The target is a nuclear transport factor 2 family protein from Pseudomonadota.

Target sequence: MSLSIVKQFYECAAVGRFADALSLFAPDGEIVFPGPSSIPMAGRFQGSVQILSFFDTVAASLDVLQFAPERFIDGGESIAVAGRERSRVRATGLTFDVPWVQLWTVRENQIVNLADYFETDSMARAFEGRVHTK

Starting binder sequence: MPYDEEIVEIFRELFRKYREKGLDDPKRLQEFFREFPDVVRERFPDLSEEELLDIYRYFRDEFEEIKRELQ

Here is the predicted structure of the unmutated complex.
């Protein structure tokens, strides 16, 4: 079941078992993460090596204070998950707190795509060391 | 060092490239570790994905020791 694969990913990620999380991806699977270049994990990560580097970048960059998948929408091979994240950027000490949507594509019990969607400005400001004045 | 000196030389070349920008910056470190396996694959096109993953993990896990040895 595609939903169970997505839930397994969140269980692995929550406890830092990134080798197990990586194993859920197809060998040519990919992650797409939005934002400008000031967000170090922004971009397209295709294949096992790049996906592992994405997980490593997140772990090195962020102190995750809360990561909450809140709503699962089961579309068969397409799974949408809405949630919220509050994290501190380790290098700047600044926090961001954003709702997100993650769109998963699962085929043959392997994740072939994870695309992240959220408003990226507050995360970018936190990485850039800017206290927001808007 | 369990890896061929040519792979170590790739690491060394990229370390020099990125040293000027500061490898303490997570963005620069991500760029380094994104580029390193791509260059290894280019120079060793017959490596399997599993072999490349092992190389990536080794240099990631031993990064500080290898960095110190290269200075």
């Amino acid at each position: 079941m595609s939903l169970s694969i997505v839930k397994q990913f969140y269980e692995c990620a929550a406890v830092g078992r990134f080798a197990d999380a990586l194993s859920l991806f197809a060998p040519d699977g990919e992650i797409v993460f939005p934002g400008p270049s000031s967000i170090p994990m922004a971009g397209r990560f295709q294949g096992s090596v790049q996906i592992l580097s994405f997980f490593d970048t997140v772990a090195a960059s962020l102190d995750v204070l809360q990561f909450a998948p809140e709503r699962f929408i089961d579309g068969g091979e397409s799974i949408a998950v809405a949630g919220r994240e509050r994290s501190r950027v380790r290098a700047t000490g600044l926090t961001f707190d954003v709702p997100w949507v993650q769109l998963w594509t699962v085929r043959e019990n392997q994740i072939v795509n994870l695309a992240d969607y959220f408003e990226t400005d507050s995360m970018a400001r936190a990485f850039e060391g800017r206290v927001h004045t808007k | 060092m369990p890896y061929d000196e040519e792979i170590v030389e790739i690491f060394r070349e990229l370390f020099r490239k990125y040293r000027e920008k500061g490898l303490d910056d997570p963005k620069r470190l991500q760029e380094f570790f994104r580029e390193f396996p791509d260059v290894v694959r280019e120079r060793f096109p017959d490596l399997s994905e599993e072999e490349l993953l092992d190389i990536y993990r080794y240099f990631r896990d031993e990064f500080e020791e290898i960095k110190r040895e290269l200075q």

All structures and effects of sequence changes are inferred from computer predictions, not measured.

Problem: The first design replaces R with G at position 34, in the binder's second helix. R34 hydrogen-bonds to target Q50 and the backbone of target R44. Should this replacement be avoided?

Solution: Yes, predicted binding drops. Glycine makes no steady target contact, and losing arginine's reach and hydrogen bonds probably explains the decline. The starting sequence remains the baseline, the best design so far.

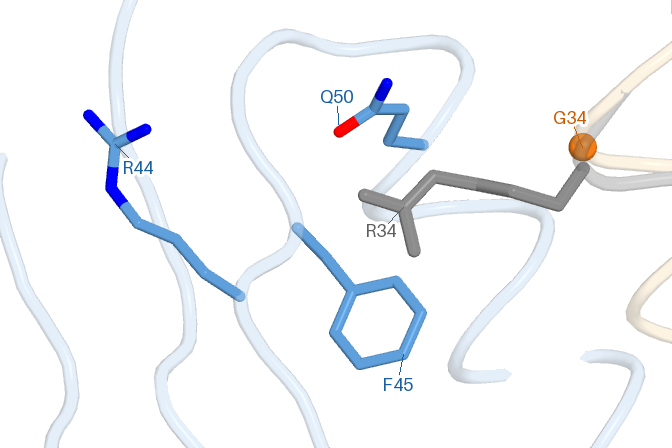
R to G at position 34 near target R44, F45 and Q50, with the old side chain gray, the new one orange and target residues blue. Here and below, any dashes link polar atoms that lie close in one sampled model; the description keeps to bonds found in a majority of the models.

Problem: Binder K27, also in the second helix, hydrogen-bonds to the backbone of target loop residue S37. With K to R at position 27, does the design bind more or less avidly?

Solution: About equally avidly, by prediction. Arginine gives up the hydrogen bond but rests against target S38 and P40, perhaps an even trade. The baseline stays.

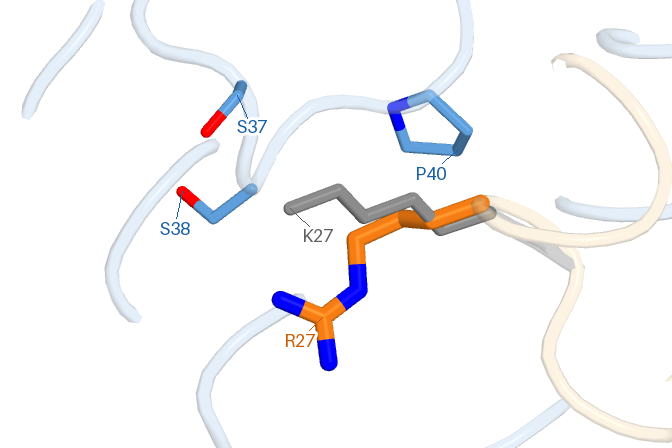
K to R at position 27 near target S37, S38 and P40.

Problem: In the binder's third helix, E49 hydrogen-bonds to the backbone of target S48 and V49. What is the expected effect of E to I at position 49?

Solution: It is expected to diminish binding greatly, and no reliable bound arrangement emerges. Glutamate probably caps the start of a target helix, which isoleucine's hydrocarbon side chain cannot do.

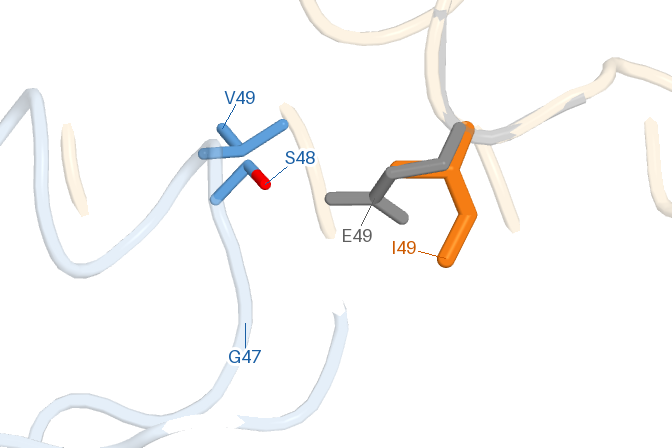
E to I at position 49, overlaid on the baseline's pose, near target G47, S48 and V49.

Problem: Binder Q30, in the second helix, lies against target P40 and T57. If a design with Q to K at position 30 were built, would it beat the baseline?

Solution: Most likely, yes, as predicted binding improves. Lysine keeps the P40 contact and hydrogen-bonds to the backbone of target A42, so its long, amine-tipped chain seems to suit this loop. Binder P26 also gains contact with target F127, and binder Y56 packs against target D56. This design becomes the baseline.

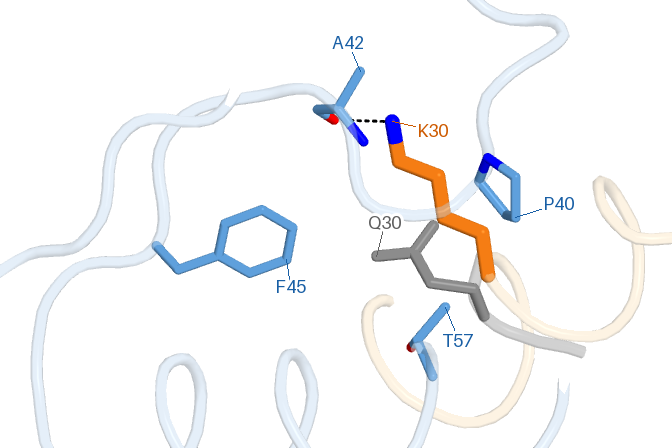
Q to K at position 30 near target P40, A42, F45 and T57.

Problem: Binder K27 now only grazes target S37, while R57, in the third helix, grazes target L22 and L52. What is the verdict on K to R at position 27 with R to I at position 57?

Solution: Unfavorable, with weaker predicted binding. I57 packs against L52, but R27 merely brushes the target loop. Binder R34 loses its hydrogen bond to target R44, and binder Y56 its packing against target D56. Those losses may matter, but this design cannot separate the two replacements, and neither is kept.

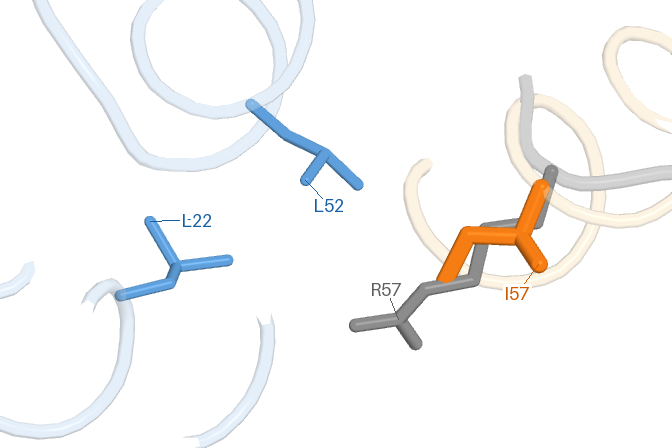
R to I at position 57 near target L22 and L52.

Problem: On the same baseline, where binder K27 skims target S37, should K to R at position 27 be avoided on its own?

Solution: Yes, modelled binding falls. Arginine also just skims S37, and binder F33 gains contact with target T57, so the contacts do not explain the drop. This replacement could account for the previous result too.

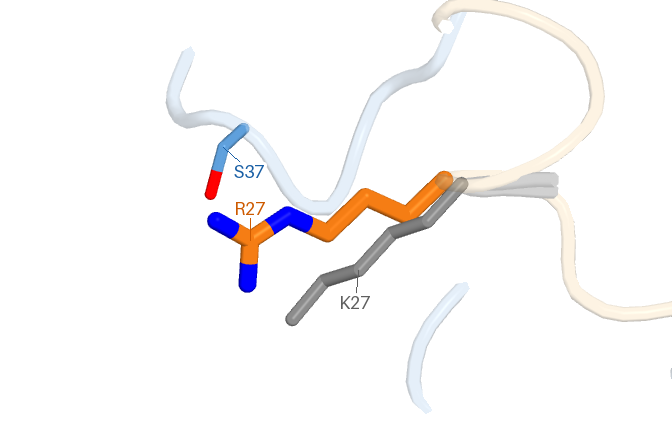
K to R at position 27 near target S37.

Problem: Binder E20, in the first helix, has no steady target contact, while E49 bonds to the backbone of target S48 and V49. With E to P at position 20 and E to D at position 49, is binding more or less avid?

Solution: Far less avid, in the prediction, with no dependable placement on the target. Aspartate keeps the charge but may be too short to reach, and proline may disrupt the helix. Either could be responsible.

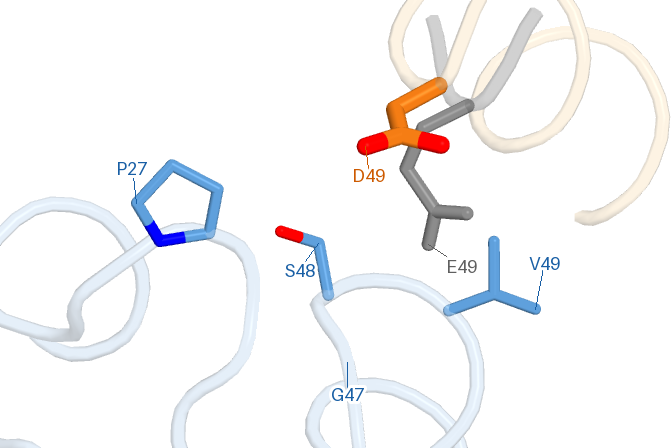
E to D at position 49 near target P27, G47, S48 and V49.

Problem: Binder R34 bonds to the backbone of target R44 and touches F45 and Q50. Binder Y56, in the third helix, lies along target V49, L52, S53 and D56, hydrogen-bonding to the last. What is expected from R to F at position 34 with Y to F at position 56?

Solution: Binding is expected to diminish sharply, and the complex becomes uncertain. Phenylalanine offers bulk but neither original hydrogen bond. That plausibly matters, although each position's share is unknown.

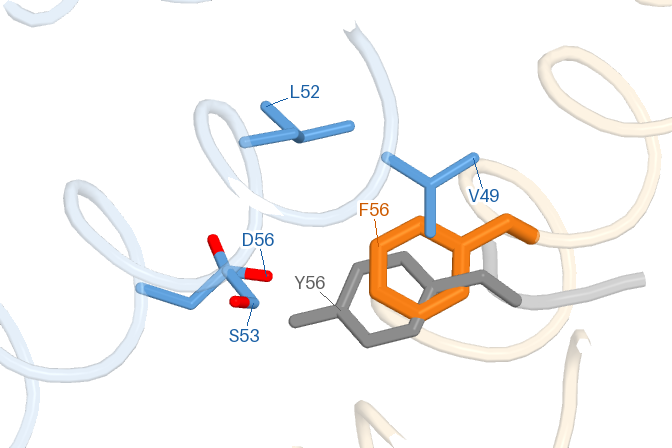
Y to F at position 56 near target V49, L52, S53 and D56.

Problem: Binder E49 bonds to the target backbone at S48 and V49, and R60, also in the third helix, forms a salt bridge with target D56. Would E to F at position 49 with R to Y at position 60 beat the baseline?

Solution: Probably not. Predicted binding falls far short, without a convincing bound structure. The aromatic rings remove charges from both ends of the helix's contact strip, a likely cause that cannot be assigned to one site.

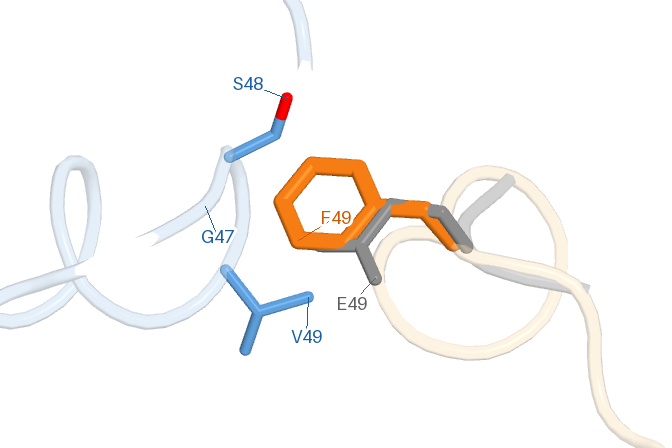
E to F at position 49, overlaid on the baseline's pose, near target G47, S48 and V49.

Problem: Binder E51 sits in the third helix without steady target contact. What is the verdict on E to D at position 51?

Solution: Very unfavorable, with much weaker predicted binding. Aspartate makes no steady contact either, so contacts offer no explanation. Its poorer tendency to form helices is one possibility.

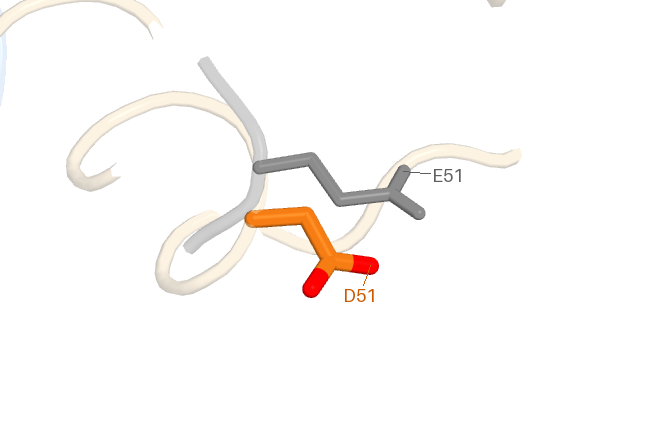
E to D at position 51, with no target residue close enough to draw.

Problem: Binder L53, in the third helix, nestles against target S48 and V49. Should L to Q at position 53 be avoided?

Solution: Yes, predicted binding drops steeply, and the binder finds no secure placement. Glutamine is similar in size, but its polar amide probably suits this largely nonpolar patch poorly.

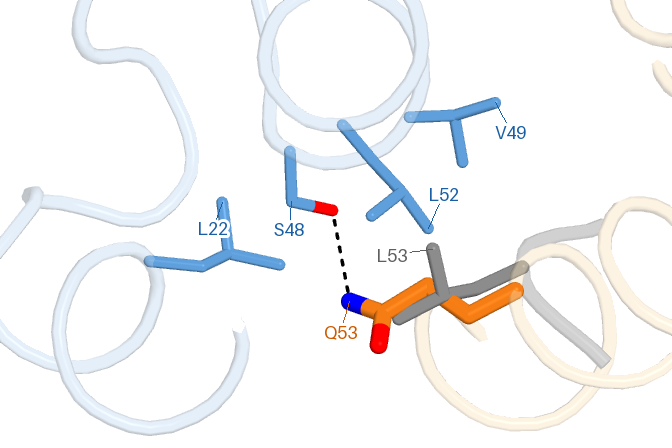
L to Q at position 53 near target L22, S48, V49 and L52.

Problem: Binder Y56 spans target V49, L52, S53 and D56, while R57 lightly touches target L22 and L52. With Y to D at position 56 and R to K at position 57, is binding more or less avid?

Solution: Much less avid, as modelled, with no trustworthy complex. Losing the ring and placing an acid near target D56 seems more disruptive than exchanging positive residues, but the pair does not establish that.

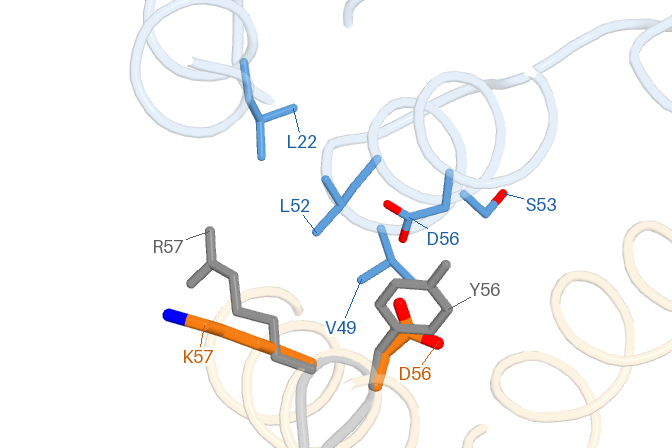
Y to D at position 56 and R to K at position 57, overlaid on the baseline's pose, near target L22, V49, L52, S53 and D56.

Problem: Binder P37, in the second helix, touches target V49, and R57 grazes target L22 and L52. What is the expected effect of P to I at position 37 with R to I at position 57?

Solution: The pair is expected to enhance binding greatly. I37 packs against V49 and I57 against L52, and the binder shifts. Its P26 moves from target P40 and F127 to A60 and S61, its K27 regains the backbone bond to S37, and its E49 loses the bond to S48.

Isoleucine plausibly suits these hydrophobic neighbors, and removing proline may relax the helix. Neither replacement is tested alone, so the credit goes to the pair. Both join K30 in the new baseline.

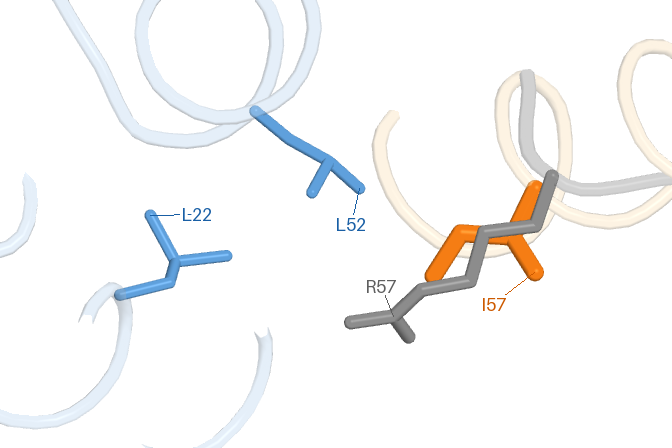
R to I at position 57 near target L22 and L52.

Problem: In this baseline, binder Y56 lies against target V49, L52 and S53 and hydrogen-bonds to D56. Would Y to D at position 56, alone, give a better binder?

Solution: Probably not. Predicted binding is far weaker, and the bound arrangement is unreliable. This isolates position 56, where aspartate likely both sacrifices broad packing and repels target D56.

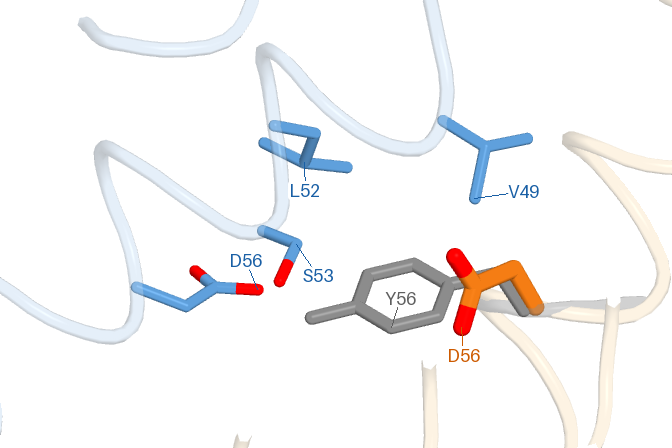
Y to D at position 56, overlaid on the baseline's pose, near target V49, L52, S53 and D56.

Problem: Binder Y56 covers the target helix from V49 to D56, and neighboring I57 rests on target L52. What is the verdict on Y to K at position 56 with I to W at position 57?

Solution: Strongly unfavorable, with much weaker predicted binding and no credible placement. Lysine could pair with D56 but lacks tyrosine's flat surface, and tryptophan may crowd L52. The cause could lie in either or both.

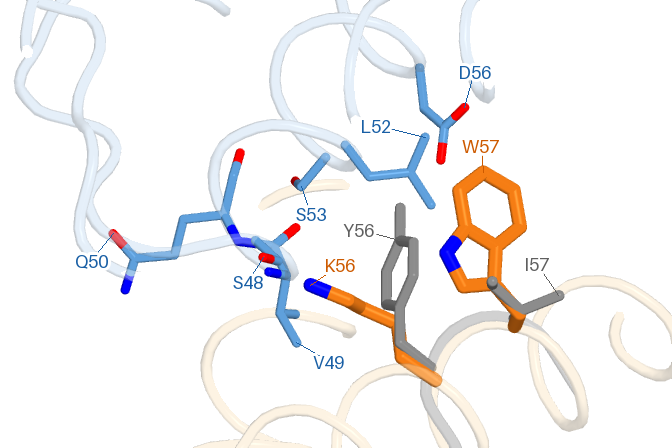
Y to K at position 56 and I to W at position 57, overlaid on the baseline's pose, near target S48, V49, Q50, L52, S53 and D56.

Problem: Binder D4 sits in a loop without steady target contact, while K27 bonds to the backbone of target S37 and touches P40. Should D to P at position 4 with K to R at position 27 be avoided?

Solution: Not necessarily, as the pair is predicted to be neutral. P4 makes no steady contact and R27 preserves both of lysine's interactions, which probably explains the tie. The baseline stays.

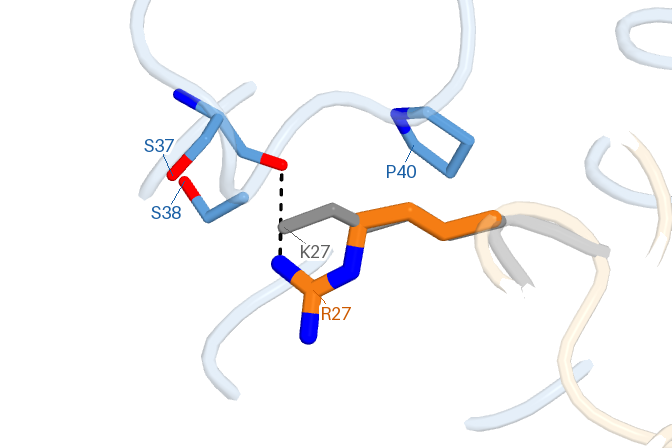
K to R at position 27 near target S37, S38 and P40.

The best design overall carries Q to K at position 30, P to I at position 37 and R to I at position 57. It has a confidently modelled interface and is predicted to bind far better than the start.

Final binder sequence: MPYDEEIVEIFRELFRKYREKGLDDPKRLKEFFREFIDVVRERFPDLSEEELLDIYIYFRDEFEEIKRELQ

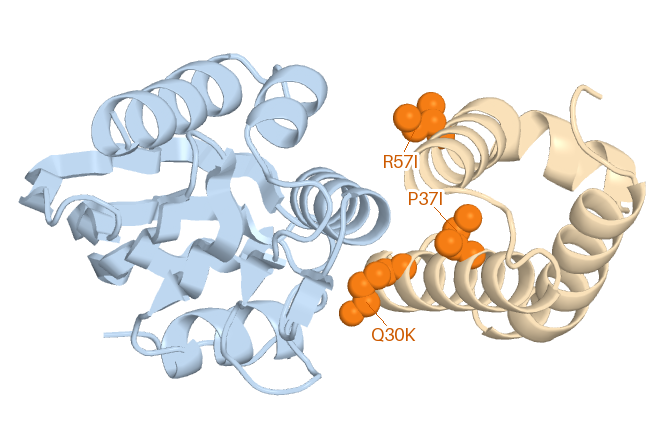
The whole final complex, with the target pale blue, the binder pale orange and side chains that differ from the start as orange spheres.

For this target, the predictions favor hydrophobic side chains around its L22, V49 and L52, supplied by binder L53 and the jointly introduced I37 and I57. At target D56, they favor binder Y56, with its ring and hydroxyl, beside the positive R60. Long, positive side chains suit the second helix: K27 and K30 reach the target's loop backbone, at S37 and P40 in the final design, and R34 lies against target Q50.

The predictions disfavor glycine at binder position 34, glutamine at 53 and aspartate at 51 or 56, and show no advantage for arginine at 27. They also favor keeping E49, since every design replacing it fares far worse, though those tests precede the shift and it is not among the final contacts.